# Editing a minibinder against YacL

The target is the UPF0231 protein YacL from Salmonella gallinarum.

Target sequence: MDYEFLRDVTGGVKVRMSMGHEVVGHWFNEEVKDNLSLLDEVEQAARTVKGSERSWQRAGHEYTIWMDGEEVMIRANQLDFSGDEMEEGMSYYDEESLSLCGMEDFLRVVAAYREFVSKA

Starting binder: GLALIAFYENQVAFYKGEVRQSESDLRQAERDGAPEAEIKEASRIHLNYSAISWQNKVNLRKAKADYEASQ

Modelled complex:
């Protein structure tokens, strides 16, 4: 899972992810932004779920993040993934719907994001 | 029940393999410089398996909770 950090003309940070993980970038851009305490919460949740059968989730304004000990899933809130409604072979998911990635890969992006933001 | 839990455990294992394979196929297409349409199709396939994989994990958690509530 590859990533890139950019600064816009206002100095705001934008995250662009490799193809298939675009929603991870959107989550940083729409939910995290300047709110590093959200990343503290996410990293704490990651430690809590690691090596267990527990999961954790946090609904944001536009995206929801889910984690278990192995993986992270981020999805757009308007795309409701209730447990009974997901059908095998559904014809439409795209770069704006969801992303599933490994926990280690996700935490690597979080750490890189913190370092990039700190270089104001 | 236990049969439903076993079913979703098998589904989780199977689709975890499909997610891994489809991501590998996407990365290979990118490395080979495949046409953009082929790379986008590989990405779409990977996203679909990711959604299915996640749904089976949700279903497994629900099946386990329902079984525990019935004990």
């Amino acid at each position: 899972m590859d990533y890139e950090f950019l600064r816009d003309v206002t100095g705001g940070v934008k995250v662009r992810m490799s193809m298939g993980h675009e929603v991870v970038g959107h989550w940083f851009n729409e939910e995290v932004k300047d709110n590093l305490s959200l990343l503290d919460e996410v990293e704490q949740a990651a430690r809590t779920v690691k090596g267990s059968e527990r999961s954790w989730q946090r609904a944001g304004h536009e995206y929801t993040i889910w984690m278990d000990g192995e993986e992270v899933m981020i999805r757009a809130n308007q795309l409701d993934f209730s447990g009974d409604e997901m059908e095998e072979g559904m014809s439409y998911y795209d770069e704006e719907s969801l992303s599933l990635c490994g926990m280690e890969d996700f935490l690597r992006v979080v750490a890189a994001y913190r370092e990039f933001v700190s270089k104001a | 029940g236990l049969a439903l839990i076993a079913f979703y455990e098998n589904q989780v294992a199977f689709y975890k393999g499909e997610v891994r394979q489809s991501e590998s196929d996407l990365r290979q297409a990118e490395r080979d410089g495949a046409p953009e349409a082929e790379i986008k199709e590989a990405s779409r396939i990977h996203l679909n398996y990711s959604a299915i994989s996640w749904q089976n994990k949700v279903n497994l958690r629900k099946a386990k909770a329902d079984y525990e509530a019935s004990q």

All structures and binding effects described here are computed predictions, not measurements.

## Trial 1: Glu23→Asp

Glu23, in the binder's first helix, hydrogen-bonds to target His21. What happens when it is shortened to aspartate?

The design scores slightly below the start, which remains the current lead. Asp23 only grazes His21, probably because the shorter side chain cannot reach far enough to keep the bond.

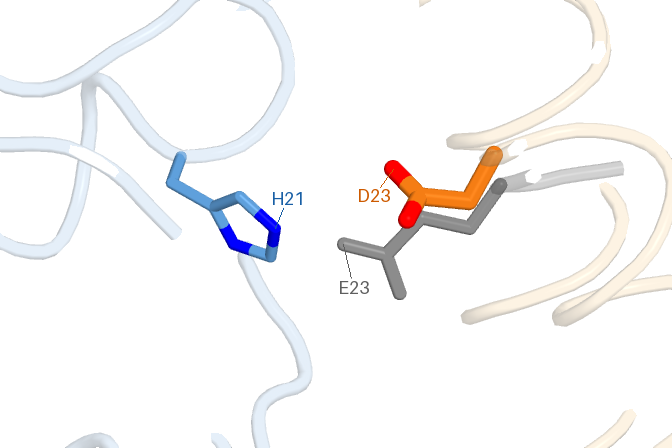
Glu23→Asp beside target His21, with the old side chain gray, the new one orange and target residues blue. Throughout, dashed lines are the polar contacts of just the one model drawn; the description keeps to bonds found in a majority of the models.

## Trial 2: Tyr15→His + Leu47→Trp

Binder Tyr15, in helix 1, has no steady target contact, while Leu47, in helix 2, rests against target Tyr93, Asp94 and Leu98. How do histidine and tryptophan fare in their places?

The prediction hardly moves, and neither edit is kept. His15 finds no lasting partner. Trp47 contacts target Tyr92, Tyr93 and Asp94 and hydrogen-bonds to Ser97 and the Asp94 backbone. Packing lost at binder Ala51 and Gln55 may offset those gains.

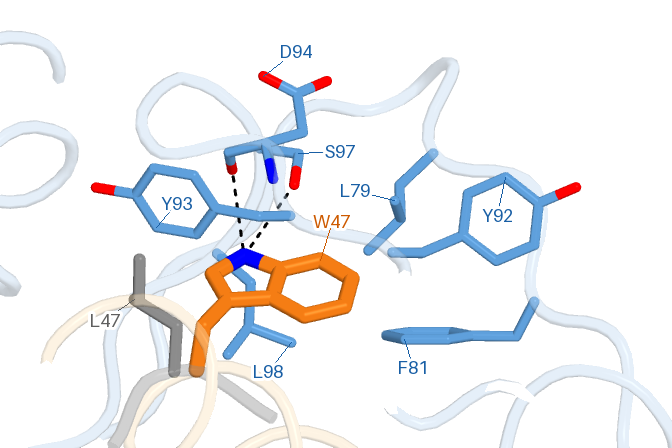
Leu47→Trp among target Tyr92, Tyr93, Asp94, Ser97 and Leu98.

## Trial 3: Tyr15→Gln + Arg61→Leu

Binder Arg61, in helix 2, brushes target Ser55, Trp66 and Asp68. What does leucine do here, together with glutamine at the unengaged Tyr15?

The design ties with the current lead, which stays. Leu61 lies against target Trp66 and Gln15 remains unengaged, so the added hydrophobic contact brings no evident net benefit.

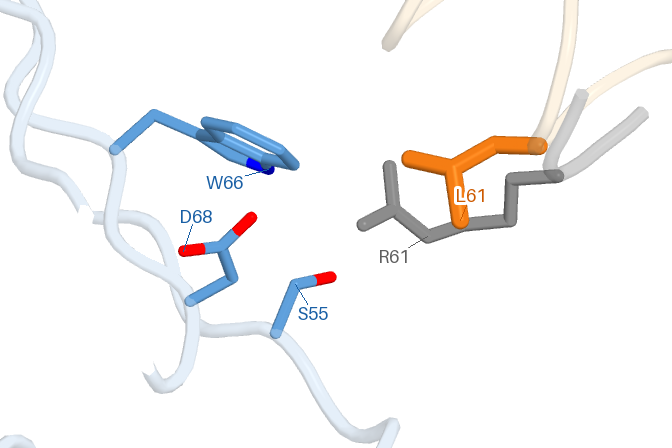
Arg61→Leu near target Ser55, Trp66 and Asp68.

## Trial 4: Leu47→Trp + Gln55→Thr

In binder helix 2, Leu47 touches target Tyr93, Asp94 and Leu98, and Gln55 touches target Met86. What follows from enlarging the first and shrinking the second?

The modelled interaction is about as strong as before, and the edits are dropped. The binder shifts, with Trp47 again bonding to target Ser97 and the Asp94 backbone. Thr55 merely skims target Phe81, so gains and losses may cancel.

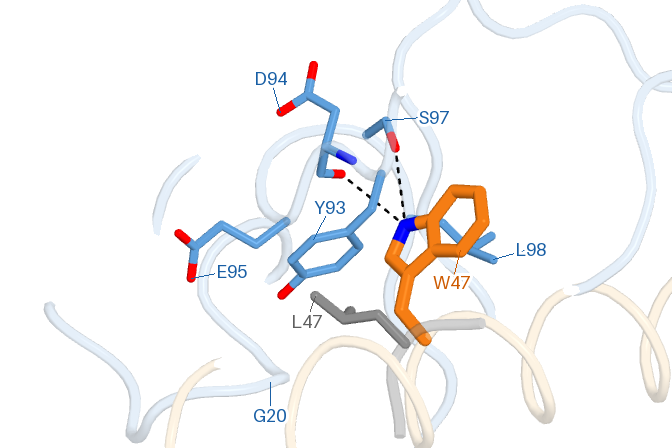
Leu47→Trp with target Tyr93, Asp94, Ser97 and Leu98.

## Trial 5: Glu23→Leu

What if binder Glu23 becomes leucine, which cannot make its hydrogen bond to target His21?

This design is expected to be a stronger binder and becomes the current lead. Leu23 packs against His21, suggesting that a nonpolar neighbour suits this ring better than a carboxylate, which is costly to remove from water.

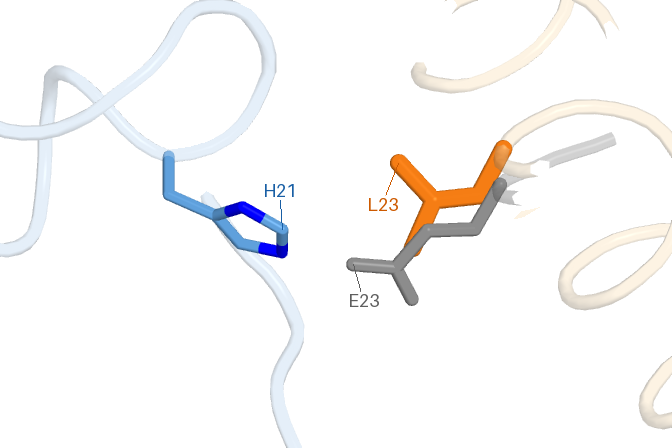
Glu23→Leu beside target His21.

## Trial 6: Leu47→Ile

In the current lead, Leu47 contacts target Asp94 and Leu98. Does it matter if its isomer, isoleucine, takes over?

The design comes out far ahead in the prediction, and Ile47 joins Leu23 in the current lead. It contacts target Tyr93, Asp94, Glu95 and Leu98. Binder Asn48 gains a hydrogen bond to the target's Tyr93 backbone, and binder Trp54 adds contacts with target Met67 and Glu71. Branching nearer the backbone may seat the helix more snugly against the target loop.

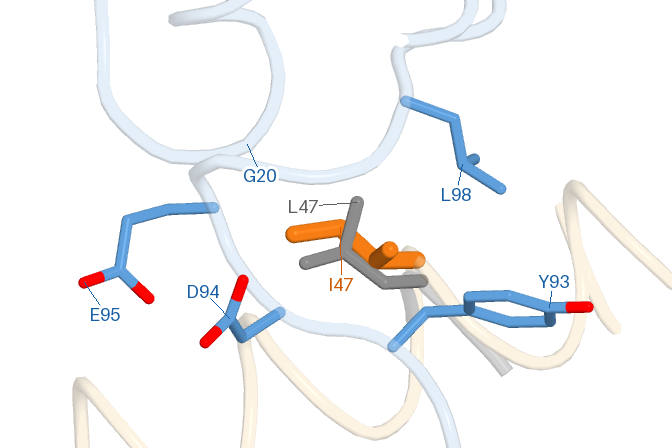
Leu47→Ile among target Tyr93, Asp94, Glu95 and Leu98.

## Trial 7: Arg27→Leu + Trp54→Lys

Binder Arg27, in helix 1, hydrogen-bonds to target Ser18 and the Met19 backbone. Binder Trp54, in helix 2, covers target Trp66, Met67, Asp68, Glu71, Met73 and Leu100. How do leucine and lysine compare?

The design scores far below the current lead and is discarded. It cannot be placed on the target with confidence, so its contacts are unknown. Losing the arginine's bonds, the broad aromatic surface or both could be responsible.

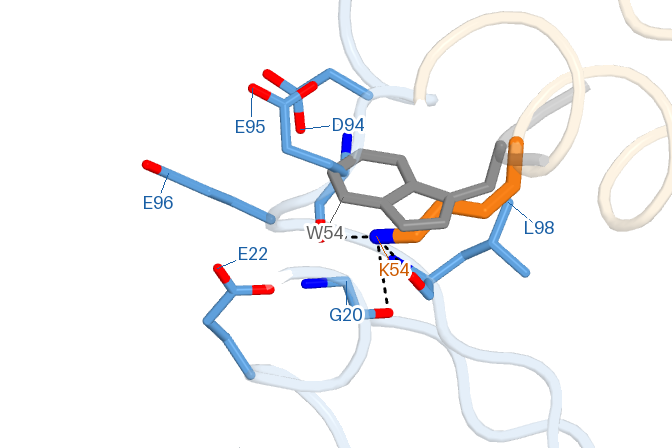
Trp54→Lys, with the old binder laid onto the new pose, near target Glu22, Asp94, Glu95 and Glu96.

## Trial 8: Phe14→Tyr

Binder Phe14, in helix 1, makes no consistent target contact. What does adding a hydroxyl do?

Predicted binding is essentially unchanged, so Phe14 stays. Tyr14 only just reaches target Glu88 and seems too peripheral to matter.

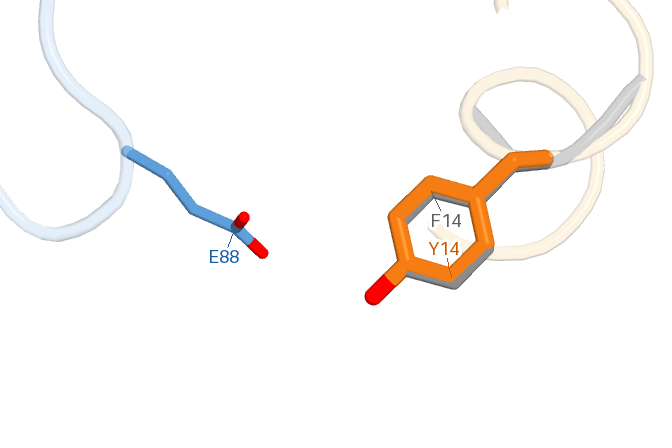
Phe14→Tyr near target Glu88.

## Trial 9: Leu23→Gln + Arg61→His

Binder Leu23 rests on target His21, while Arg61 now touches target Ser55 and forms a salt bridge with Asp68. What comes of substituting glutamine and histidine?

The modelled interaction gets weaker, and the current lead stands. Gln23 scarcely meets His21. His61 contacts target Ser55 and Trp66 and hydrogen-bonds to Asp68 and the Glu53 backbone. These contacts may not repay the lost packing and salt bridge, though neither edit can be singled out.

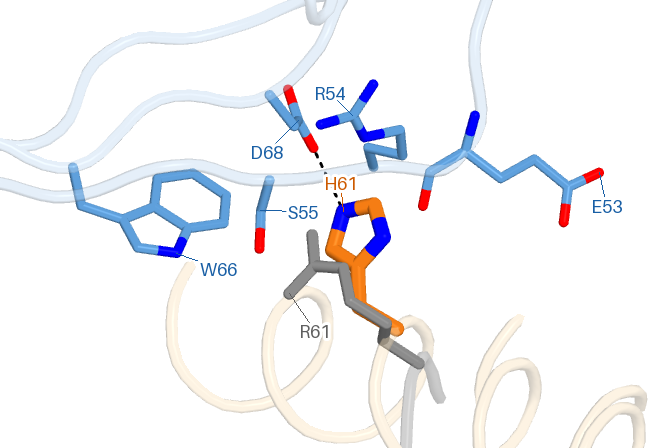
Arg61→His among target Glu53, Ser55, Trp66 and Asp68.

## Trial 10: Asn48→Met

Binder Asn48, in helix 2, touches target Ser91 and Tyr93 and hydrogen-bonds to the backbone of Tyr92 and Tyr93. How does methionine fare here?

It comes out behind in the prediction and is not kept. Met48 contacts target Met86 instead, and the missing backbone bonds are the likely cost.

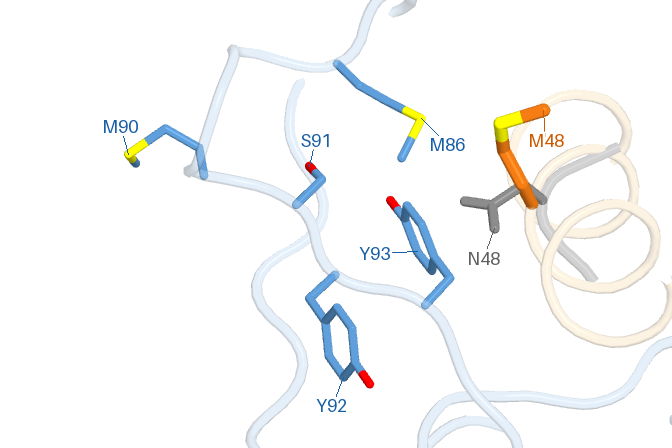
Asn48→Met with target Met86, Ser91, Tyr92 and Tyr93.

## Trial 11: Tyr49→Phe + Lys64→Glu

In binder helix 2, Tyr49 grazes target Glu88 and Lys64 forms a salt bridge with target Glu53. What happens when one loses its hydroxyl and the other reverses its charge?

The design scores about level with the current lead and is not adopted. Phe49 settles against Glu88, while Glu64 sits near the like-charged Glu53. Closer packing may balance the repulsion, or the salt bridge may be worth little.

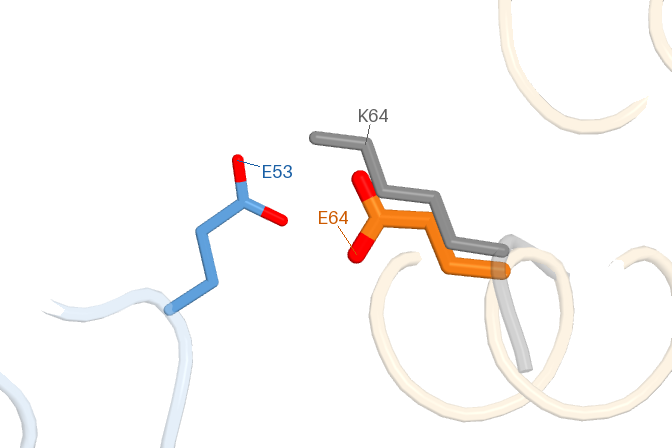
Lys64→Glu beside target Glu53.

## Trial 12: Asn48→Lys

Binder Asn48 bonds to the backbone of target Tyr92 and Tyr93. What does the longer, positively charged lysine do in its place?

The variant is expected to be a weaker binder, so Asn48 stays. Lys48 holds no steady contact, which again suggests that this loop favors a short amide.

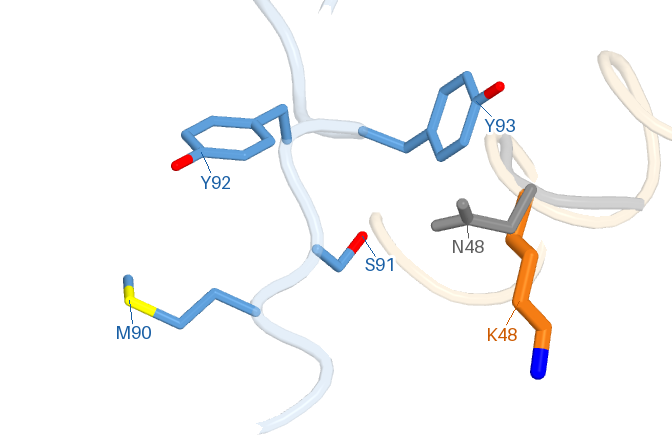
Asn48→Lys near target Met90, Ser91, Tyr92 and Tyr93.

## Trial 13: Leu23→Gln + Trp54→Tyr

Binder Leu23 contacts target His21, and Trp54 spans the target strands around Trp66, Met73 and Leu100. How do an amide and a smaller aromatic ring compare?

The design falls far behind in the prediction and is dropped. Gln23 hydrogen-bonds to His21. Tyr54 touches target Trp66, Met73 and Phe81 but gives up Met67, Asp68, Glu71 and Leu100. Reduced packing at either position could contribute.

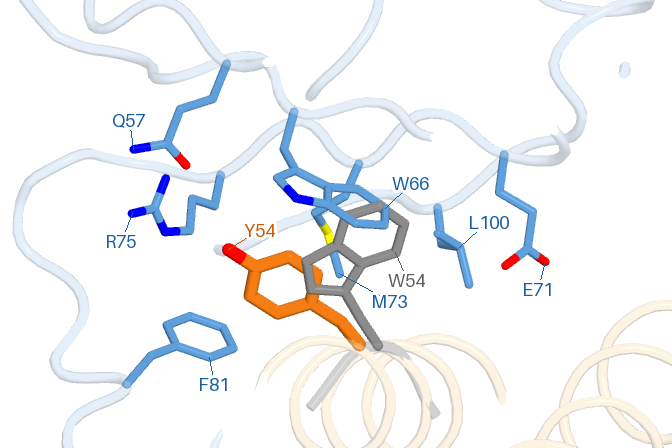
Trp54→Tyr among target Trp66, Glu71, Met73, Phe81 and Leu100.

## Trial 14: Leu23→Tyr

What if an aromatic ring replaces binder Leu23 against target His21?

The design scores below the current lead, and Leu23 stays. Tyr23 still contacts His21, but binder Arg27 trades its bonds to target Ser18 and Met19 for a salt bridge with Asp2. The bulkier ring may displace this neighbour.

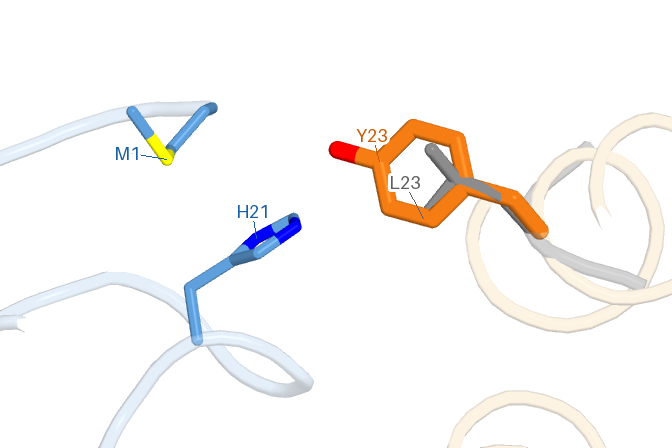
Leu23→Tyr near target Met1 and His21.

## Trial 15: Asn48→Phe

Binder Asn48 both packs against and bonds to the target loop around Tyr93. How does phenylalanine do?

The modelled interaction gets slightly weaker, and the edit is set aside. Phe48 lies against target Gly89, Met90 and Tyr93, which may partly make up for the lost backbone bonds.

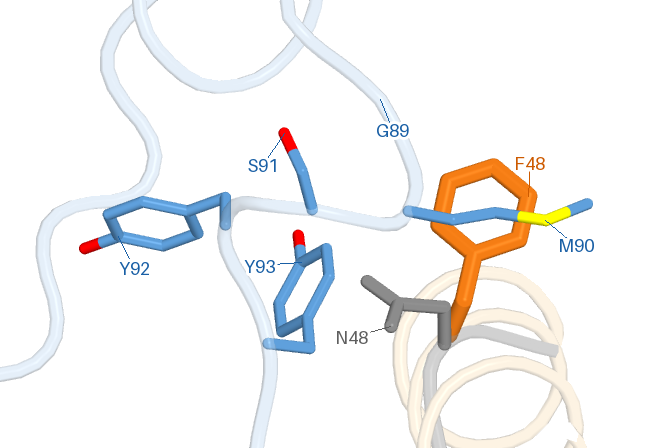
Asn48→Phe with target Gly89, Met90 and Tyr93.

## Trial 16: Lys64→His

Binder Lys64 pairs with target Glu53. What is the effect of the shorter, mostly neutral histidine?

This design is expected to bind more weakly, so Lys64 stays. His64 has no stable partner, but the lost salt bridge is an incomplete explanation, since the design with Glu64 held level. Losses elsewhere, including binder Tyr15's hydrogen bond to target Glu88, may contribute.

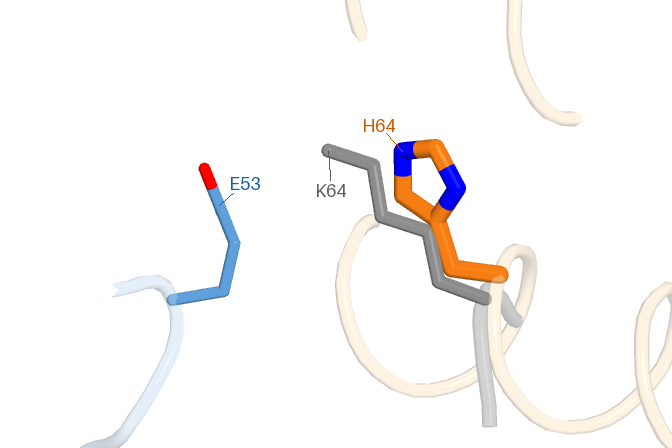
Lys64→His beside target Glu53.

## Trial 17: His46→Phe + Ser53→Tyr

In binder helix 2, His46 lightly brushes target Gly20 and His21, and Ser53 has no steady contact. What do larger, aromatic side chains do here?

The design scores slightly above the current lead and replaces it. Phe46 packs against Gly20 and His21, while Tyr53 contacts target Glu71 and Leu100 and hydrogen-bonds to Glu71. Both plausibly extend the interface, though their separate contributions are unknown.

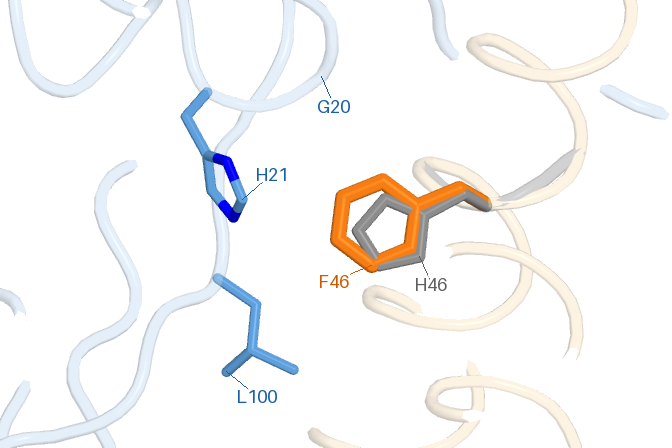
His46→Phe with target Gly20, His21 and Leu100.

## The resulting design

The best design overall carries Glu23→Leu + His46→Phe + Leu47→Ile + Ser53→Tyr. It comes out far ahead of the start in the prediction, with a confidently modelled interface.

Final binder: GLALIAFYENQVAFYKGEVRQSLSDLRQAERDGAPEAEIKEASRIFINYSAIYWQNKVNLRKAKADYEASQ

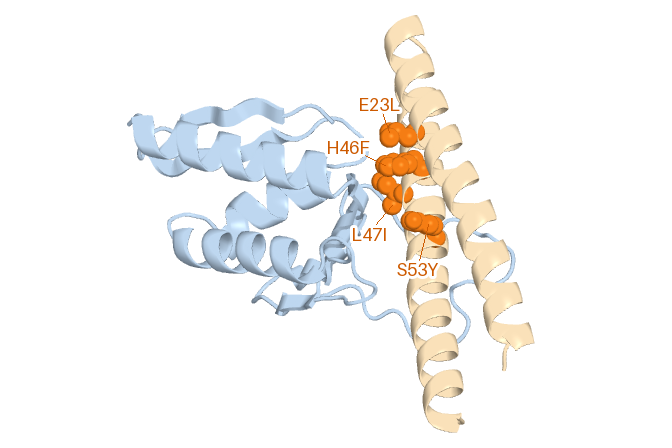
The whole final complex, with the target pale blue, the binder pale orange and side chains that differ from the start as orange spheres.

## What this target wants from a binder

The predictions favor medium-sized nonpolar side chains against the target's loops: binder Leu23 on target His21 and, especially, binder Ile47 against target Tyr93 through Glu95 and Leu98. Next door, they favor the short amide of binder Asn48, bonded to the target backbone. Binder Phe46 and Tyr53 add a little as an aromatic pair.

Binder Trp54 spreads across the target's strands, and binder Arg27 bonds to the loop around target Met19. Both appear worth keeping, although neither is edited alone. The modelled interface also retains binder Leu26 and Ile39 against target Met19, and positive charges at binder Lys16, Lys57, Arg61 and Lys64 facing the target's acidic Glu53, Asp68, Glu70 and Glu71.

The predictions disfavor acidic residues or tyrosine at binder position 23, methionine, lysine or (slightly) phenylalanine at 48, and histidine at 64. They also disfavor the tested pairs that introduce Gln23 or remove Trp54. Extra bulk from tryptophan at 47 brings no predicted gain in either pairing, suggesting that shape matters more than size there.